Target, a DUF7718 domain-containing protein from a Chloroflexota bacterium: MTETTYIIDLTPGGENRYRHHHVLEKNKLVEFRLQYEAYLDGKWHAVARYDSFHGFAHRDVMHPDGTETKTVFQNWDYHQVLTFGERDLKQNWVTYRRAYERELNQWKQRRKDKR

Starting design, a 92-residue minibinder: QVSFSSEEDKEEQLFELLPLLFEVRQQFGDPDDIDEDDLAILYEKFESYLKNFSKEEVDAFLKEVLGEESYKIEKNVYQKLIKKLKKWKKKQ

Computed backbone of the complex, before any changes:
């Protein structure tokens, strides 16, 4: 069993990071978790994640209201989804960040209006 | 890049379609609500798919890769978007 874990800073300012975890058993990928994290409002937010946690590969997009949007990959094996997900998060994190920031600002405004 | 194998080139191009569809939902929302300035941007990103793949080829790919609920969502995004992009292009 071989476990690999690391974090990559996506920008020099250290406000965007890619978190990577996977487990191999006899060269077979049995588990993975890939996550884009954004530093916003003084804390780290999980914004988008690819993982195998429920026994199938899926993508989760986190929302500031605490909900998640899930995309299920039913016919790709874990290696295909890990490869795809790593490329997606490393190349497209700006898109994920912008969407999350927009929702966060809207969520904050709604809470102010309810006061 | 010049084609070396149409099957390998098509498969790689289709894999790149998924991040684009994710971007549409996340950055632009419902394709019915996308304005003309954003349609111009999206046309540049989707032009090769409009030229190289039929609606049926993209549908088959999405159905092959995604679970039922996710497939229905991404199929709807793609089909609405290509309809709007084609209509927008005719106006240019």
């Amino acid at each position: 069993m071989t476990e690999t874990t690391y974090i990559i800073d996506l920008t020099p300012g250290g406000e965007n990071r890619y978190r990577h975890h996977h487990v191999l058993e006899k060269n077979k990928l049995v588990e993975f978790r890939l996550q884009y994290e954004a530093y916003l409002d003084g804390k780290w937010h999980a914004v988008a994640r690819y993982d195998s946690f429920h026994g199938f590969a899926h993508r989760d997009v986190m929302h500031p209201d605490g909900t998640e949007t899930k995309t299920v990959f039913q016919n790709w094996d874990y290696h295909q989804v890990l490869t795809f997900g790593e490329r997606d998060l490393k190349q497209n994190w700006v898109t994920y960040r912008r969407a999350y920031e927009r929702e966060l600002n809207q969520w904050k405004q709604r809470r102010k209006d309810k006061r | 890049q010049v084609s070396f194998s149409s099957e390998e080139d098509k498969e790689e191009q289709l894999f790149e379609l998924l991040p684009l569809l994710f971007e549409v939902r996340q950055q632009f929302g419902d394709p019915d609500d996308i304005d003309e300035d954003d349609l111009a941007i999206l046309y540049e990103k989707f032009e090769s798919y409009l030229k190289n793949f039929s609606k049926e080829e993209v549908d088959a790919f999405l159905k092959e890769v995604l679970g039922e609920e996710s497939y229905k969502i991404e199929k709807n995004v793609y089909q609405k978007l290509i309809k709007k992009l084609k209509k927008w292009k005719k106006k240019q």

All structures and changes in binding described here are computed predictions, not laboratory measurements.

The first variant changes the binder's glutamate 23 to alanine and leucine 66 to alanine, and is predicted to bind more weakly than the starting design. Glu23, in helix 1, originally rests against the target's Thr95, while Leu66, in the loop after helix 3, lies against the target's Phe73. The variant has no reliable placement on the target, but trimming both side chains plausibly removes useful packing. The starting design remains the current lead.

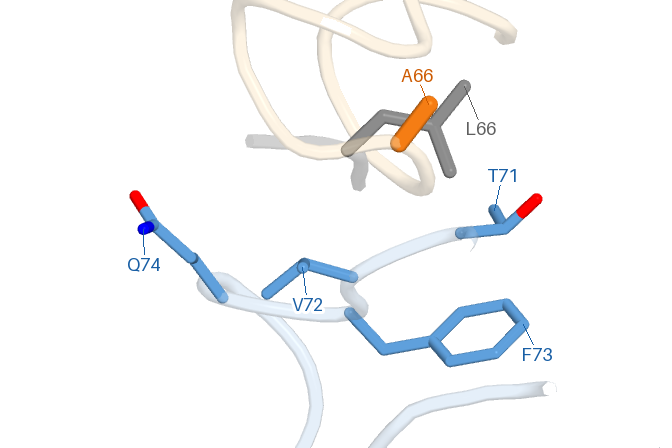
Leucine 66 to alanine, with the old side chain in gray, the new one in orange and target residues Thr71 to Gln74 in blue. These views use one predicted model apiece and draw its polar contacts as dashes; a bond that most other predictions lack is treated as absent in the text.

Mutating glutamate 12 to arginine and leucine 66 to methionine is computed to be unfavorable. In the current lead, Glu12 of helix 1 forms a salt bridge with the target's Arg87. An arginine there could turn attraction into repulsion, and flexible methionine may fit the target's Phe73 less well than leucine. Both ideas are tentative, since the variant's bound structure is uncertain.

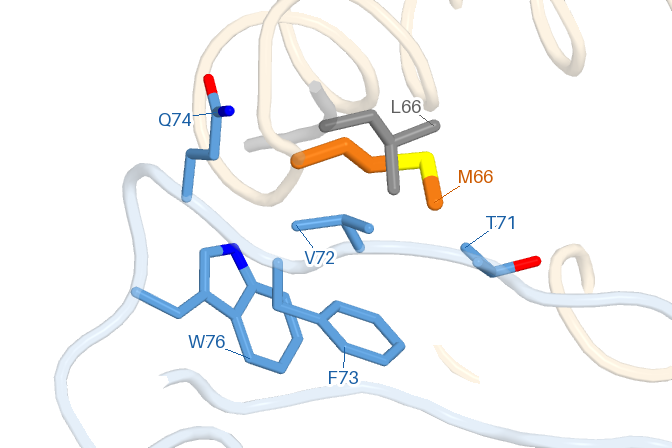
Leucine 66 to methionine, beside the target's Phe73, Gln74 and Trp76.

Leucine 18 to glycine, together with leucine 66 to glutamate, gives a poorer predicted binder. Both leucines cover target aromatics: Leu18 meets Trp76 and Phe84, and Leu66 meets Phe73. No dependable complex emerges for the variant. Glycine probably leaves a gap and loosens helix 1, while glutamate would bring a charge to a nonpolar surface.

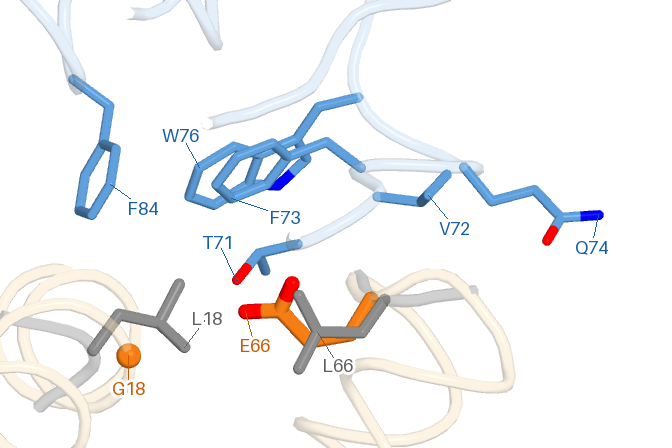
Leucine 18 to glycine and leucine 66 to glutamate, overlaid on the earlier design's pose near the target's Phe73, Trp76 and Phe84.

With phenylalanine 15 to serine and proline 19 to alanine, the binder is predicted to bind much more tightly. Both helix 1 positions keep their target partners, Ser15 against Trp76 and Ala19 against Phe84. Elsewhere, the binder's Phe22 gains contact with the target's Phe73, and its Gln27 stops packing against the target's Thr95. Proline interrupts helical hydrogen bonding and alanine supports it, so a more regular helix is one plausible cause. Less bulk at position 15 is another, and the two cannot be separated here. This variant becomes the current lead.

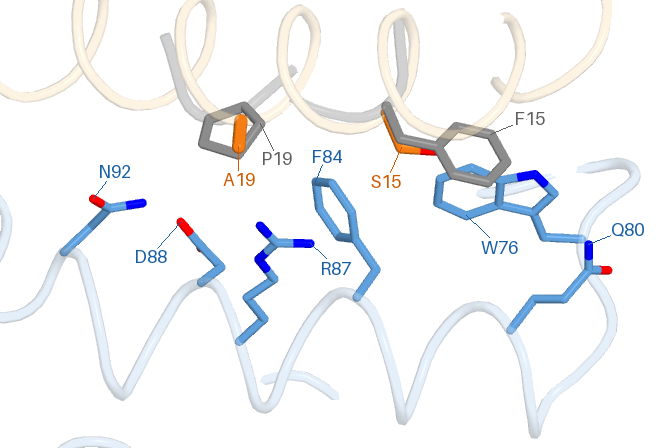
Phenylalanine 15 to serine and proline 19 to alanine, facing the target's Trp76, Gln80, Phe84 and Arg87.

Changing glycine 67 to glutamine and serine 70 to methionine is computed to be strongly unfavorable. The binder's Gly67, in the loop, and Ser70, in helix 4, both hydrogen bond to the backbone of the target's Val72, and Ser70 also sits against the target's Thr71. The new contacts cannot be read with confidence, but methionine lacks serine's hydroxyl and may be too large so close to the target's strand.

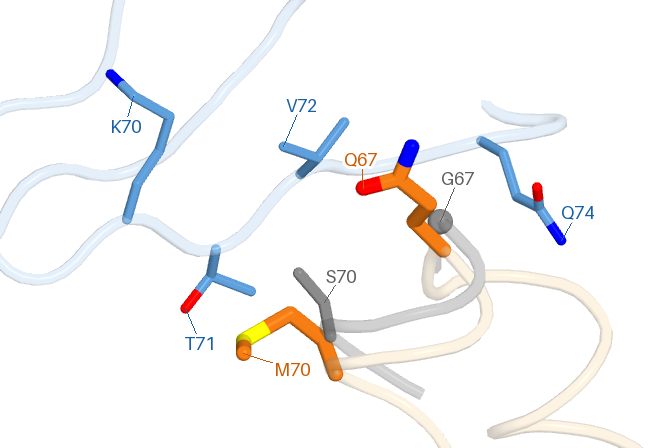
Glycine 67 to glutamine and serine 70 to methionine, along the target's Lys70, Thr71, Val72 and Gln74.

The variant with arginine 25 to leucine and glutamate 74 to asparagine is predicted to bind more weakly. Arg25 of helix 1 lies near the target's like-charged Arg59, but also hydrogen bonds to its Thr71. Leu25 makes no lasting contact, and neither residue at binder position 74 does. The binder also loses Phe22's packing against target Thr71 and Ser70's bond to target Val72. Removing an apparent charge conflict may therefore cost more than it saves.

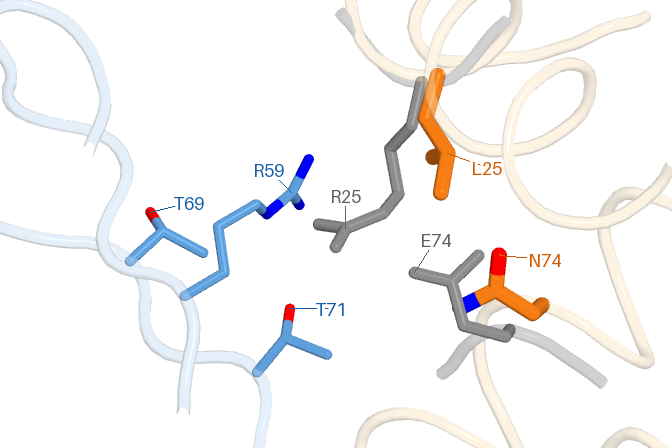
Arginine 25 to leucine and glutamate 74 to asparagine, with the target's Arg59, Thr69 and Thr71.

Glutamate 23 to alanine, paired with glycine 67 to isoleucine, makes a better predicted binder. Ile67 keeps the backbone hydrogen bond to the target's Val72 and adds side-chain packing against its Val72 and Gln74. Ala23 only grazes the target's Thr95, and the binder's Val65 loses contact with the target's Phe73. The new nonpolar contact at position 67 seems the likelier source of the gain, though neither mutation is tested alone. Both pass into the current lead.

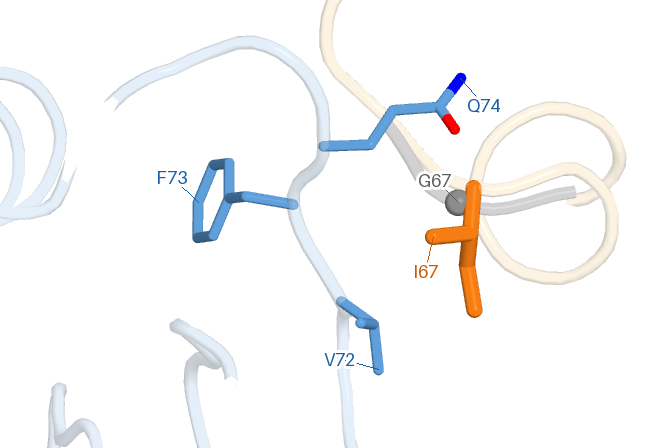
Glycine 67 to isoleucine, next to the target's Val72, Phe73 and Gln74.

Combining glutamate 12 to methionine with glutamate 74 to leucine yields a much poorer predicted binder. Its position on the target is unresolved, but methionine cannot replace Glu12's salt bridge to the target's Arg87. The binder's Glu74 only brushes the target's Thr71, so the missing charge pair is the more obvious suspect.

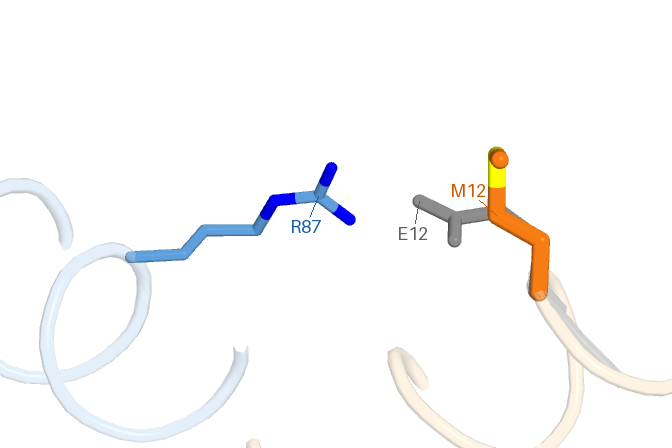
Glutamate 12 to methionine, superimposed on the earlier design's pose beside the target's Arg87.

A variant carrying isoleucine 67 to serine and serine 70 to glutamine is predicted to bind far more weakly. There is no trustworthy complex to inspect. Serine offers less surface than Ile67 to the target's Val72 and Gln74, and glutamine, although polar, may be too long to reproduce Ser70's bond to the Val72 backbone.

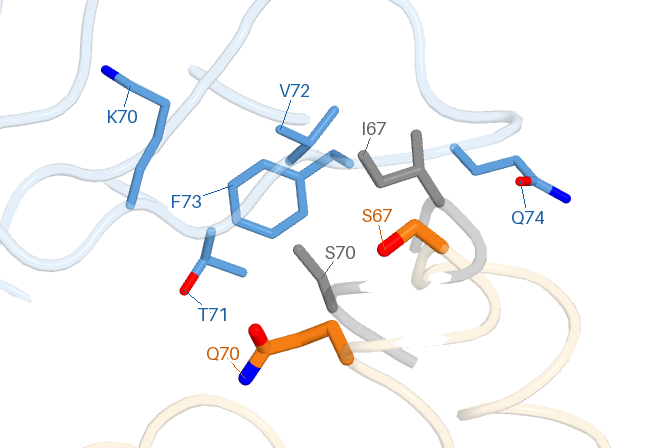
Isoleucine 67 to serine and serine 70 to glutamine, alongside target residues Lys70 to Gln74.

Arginine 25 to glutamine with leucine 66 to threonine is computed to be highly unfavorable. In the current lead, Arg25 bonds to the target's Thr71, while Leu66 covers the target's Phe73 and makes a backbone hydrogen bond with its Gln74. The variant's binding mode is unclear. Glutamine may fall short of Thr71, and threonine presents less nonpolar surface to an aromatic ring.

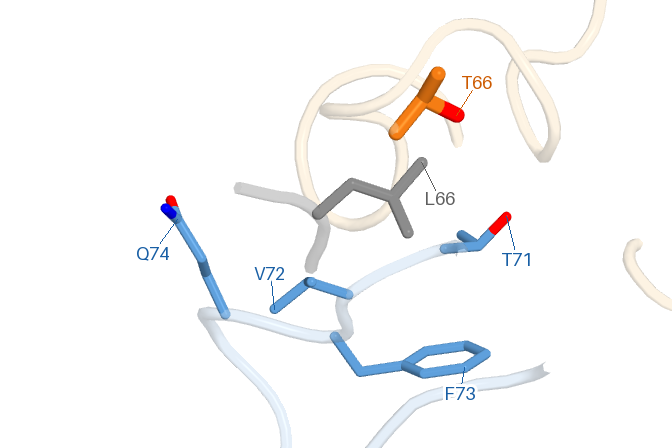
Leucine 66 to threonine, near the target's Val72, Phe73 and Gln74.

Mutating the same pair, arginine 25 to tryptophan and leucine 66 to valine, gives much weaker predicted binding. The same target contacts at Thr71, Phe73 and Gln74 are at stake, and again no convincing arrangement appears. A rigid indole is probably a poor substitute for arginine's flexible polar reach, and valine is shorter than leucine and branches closer to the backbone.

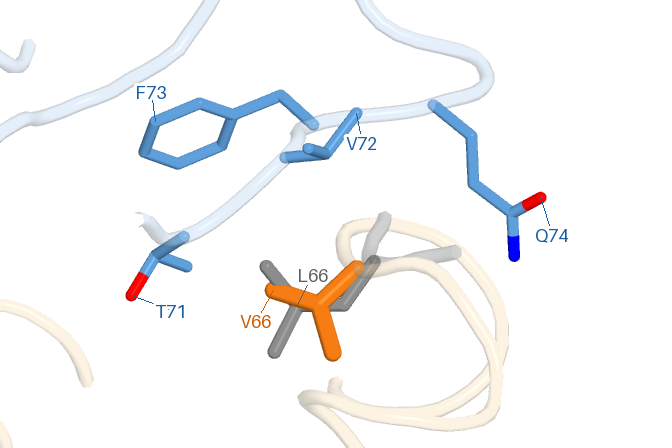
Leucine 66 to valine, with target residues Thr71 to Gln74.

Valine 65 to isoleucine plus serine 70 to glutamate produces a far poorer predicted binder. At the end of helix 3, Ile65 preserves valine's backbone bond to the target's Gln74 and its packing against the target's Trp76. Glu70 still touches target Thr71 but loses the hydrogen bond to target Val72, and the binder's Arg25 no longer bonds to Thr71. These losses point toward position 70, without clearing isoleucine.

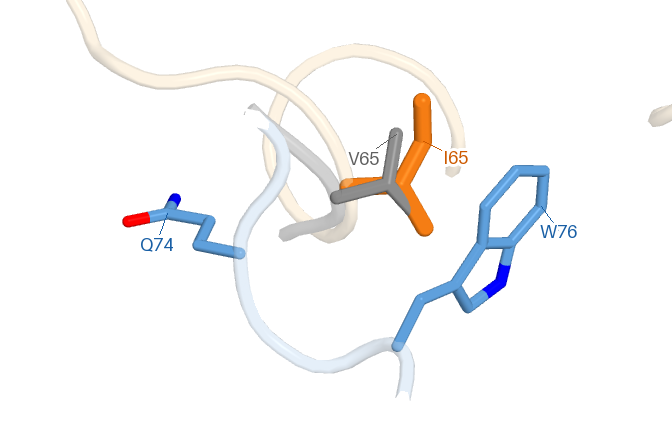
Valine 65 to isoleucine, beside the target's Gln74 and Trp76.

The mutations leucine 18 to lysine and arginine 25 to leucine are together computed to be very unfavorable. Leu18 lies against the target's Phe84 in the current lead, where a charged lysine would probably be costly to bury. Leucine also lacks the polar group with which Arg25 can bond to the target's Thr71. This is inference from the old contacts, as the variant cannot be placed reliably.

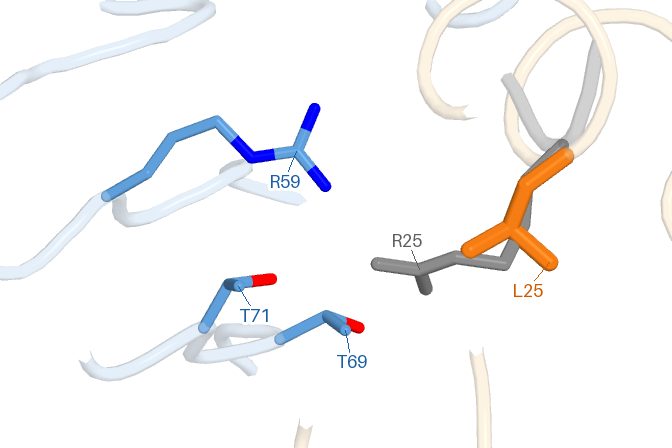
Arginine 25 to leucine, laid over the earlier design's pose near the target's Arg59, Thr69 and Thr71.

With alanine 23 to histidine and serine 70 to tyrosine, the design is predicted to bind much more weakly. Ala23 has little contact with the target's Thr95 to lose, whereas Ser70 fits closely against the target's Thr71 and Val72. A tyrosine ring could crowd that strand, although the modelled complex is too uncertain to confirm this.

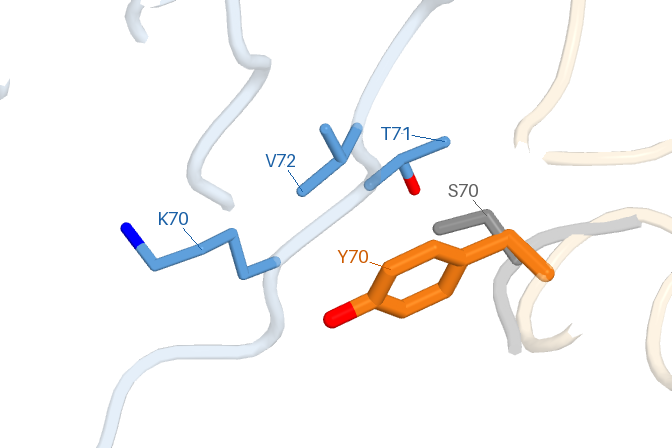
Serine 70 to tyrosine, by the target's Lys70, Thr71 and Val72.

Valine 65 to alanine and leucine 66 to valine make a much poorer predicted binder. Yet both residues keep their backbone bonds to the target's Gln74, Ala65 still meets its Trp76, and Val66 still meets its Phe73. The binder even gains packing from Ala23 to target Thr95 and a hydrogen bond from Glu64 to target Asn75. The contacts do not explain this result, though smaller side chains may fill the same sites less completely.

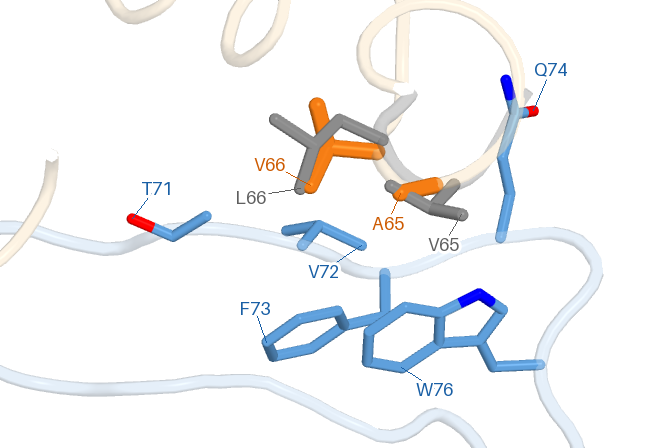
Valine 65 to alanine and leucine 66 to valine, facing the target's Phe73, Gln74 and Trp76.

Changing glutamate 11 to methionine and phenylalanine 22 to tyrosine is computed to be strongly unfavorable. Both lie in helix 1, where Glu11 only skims the target's Trp76 and Gln80, while Phe22 nestles among its Arg59, Thr71, Phe73 and Phe84. The variant has no well-defined bound position. One reading is that this enclosed site cannot accommodate tyrosine's extra hydroxyl.

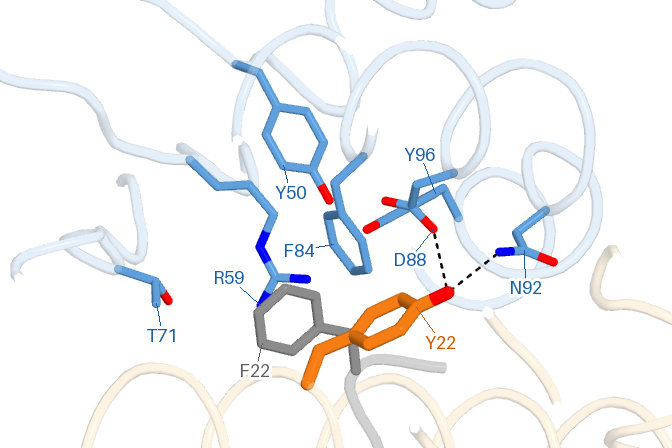
Phenylalanine 22 to tyrosine, among the target's Tyr50, Arg59, Thr71, Phe84 and Tyr96.

The variant with phenylalanine 22 to methionine and serine 70 to aspartate is predicted to bind far more weakly. Both new residues retain the old contacts, and Met22 adds a backbone hydrogen bond with the target's Arg59. The binder's Ala19 now reaches target Asp88 and its Ala23 reaches target Thr95 and Tyr96, while its Gln26 loses Tyr96. These shifts do not account for so large a drop. Losing a flat aromatic ring or placing a charge beside the target's backbone might.

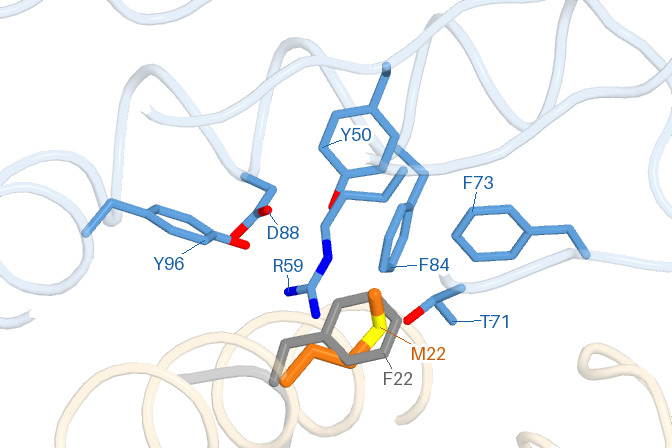
Phenylalanine 22 to methionine, with the target's Arg59, Thr71, Phe73 and Phe84.

Alanine 23 to methionine, combined with glutamate 64 to aspartate, is computed to be favorable. Met23 packs against the target's Thr95, which alanine scarcely reaches. In helix 3, Asp64 keeps the backbone hydrogen bond with the target's Asn75 and adds a side-chain bond to it, suggesting that the shorter acid is better positioned. The binder's Glu16 also comes to rest against the target's Arg87. Either mutation could be responsible, and both are carried forward in the current lead.

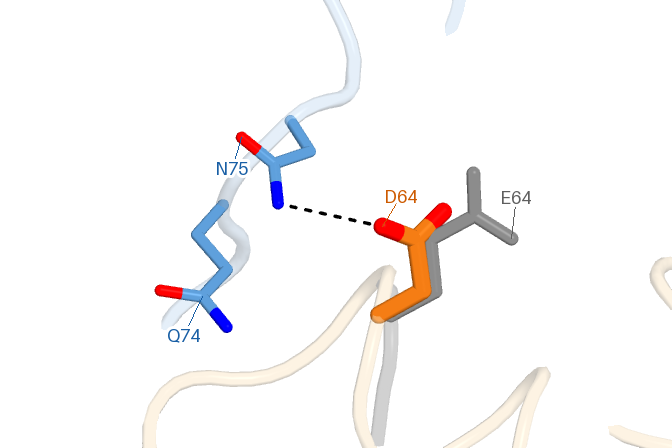
Glutamate 64 to aspartate, next to the target's Gln74 and Asn75.

Aspartate 64 to glutamate with isoleucine 67 to serine gives a poorer predicted binder. Glu64 retains only the backbone bond with the target's Asn75, and the binder's Glu16 loses its packing against the target's Arg87. Ser67 still contacts target Val72 and adds a hydrogen bond to its backbone, but no longer packs against target Gln74. The added bond apparently fails to offset these losses, and the current lead stands.

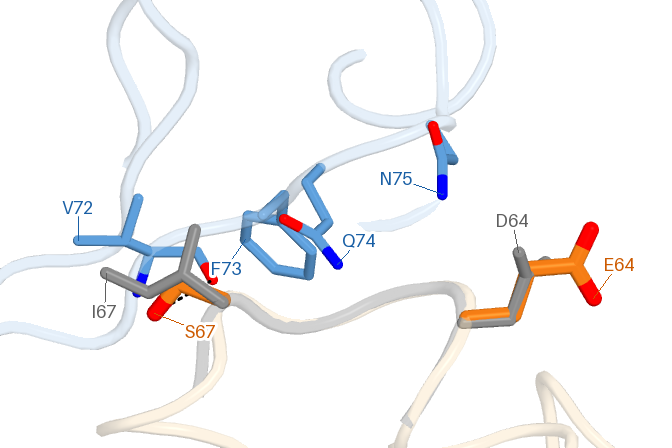
Aspartate 64 to glutamate and isoleucine 67 to serine, along target residues Val72 to Asn75.

The best design overall is predicted to bind much more tightly than the start. Its net mutations are phenylalanine 15 to serine, proline 19 to alanine, glutamate 23 to methionine, glutamate 64 to aspartate and glycine 67 to isoleucine.

Final sequence: QVSFSSEEDKEEQLSELLALLFMVRQQFGDPDDIDEDDLAILYEKFESYLKNFSKEEVDAFLKDVLIEESYKIEKNVYQKLIKKLKKWKKKQ

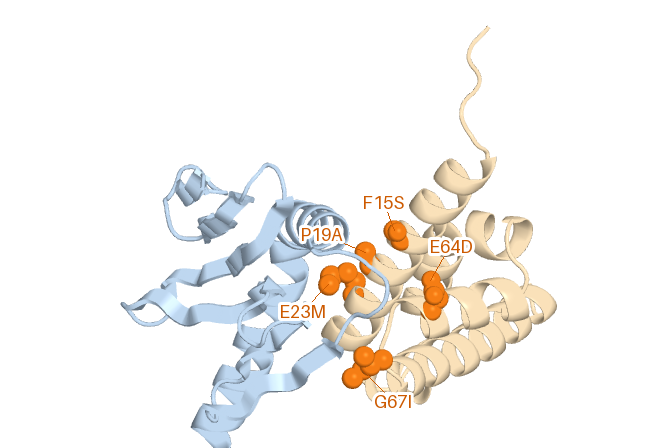
The whole final complex, with the target in pale blue, the binder in pale orange and side chains that differ from the start as orange spheres.

The predictions favor a binder that covers the target's aromatic Phe73, Trp76 and Phe84 while hydrogen bonding along its stretch from Thr71 to Asn75. Because every variant carries two mutations, preferences at single positions remain inferences.

On the binder's helix 1, they favor small residues at 15 and 19, the serine and alanine pair giving the largest predicted gain. Leucine at 18 and phenylalanine at 22 supply the nonpolar center, and methionine at 23 reaches the target's Thr95. An acid at 12 suits the target's Arg87, and arginine at 25 appears worth keeping for its bond to the target's Thr71, despite the nearby positive charge.

From helix 3 into helix 4, they favor aspartate at 64 for the target's Asn75, valine at 65 for its Trp76, leucine at 66 for its Phe73, isoleucine at 67 for its Val72 and Gln74, and a small serine at 70 for its Val72 backbone. The changes to avoid, on this evidence, are charges at the nonpolar positions 18 and 66, shorter side chains at 65 and 66, larger or acidic ones at 70, and replacement of Glu12, Phe22 or Arg25.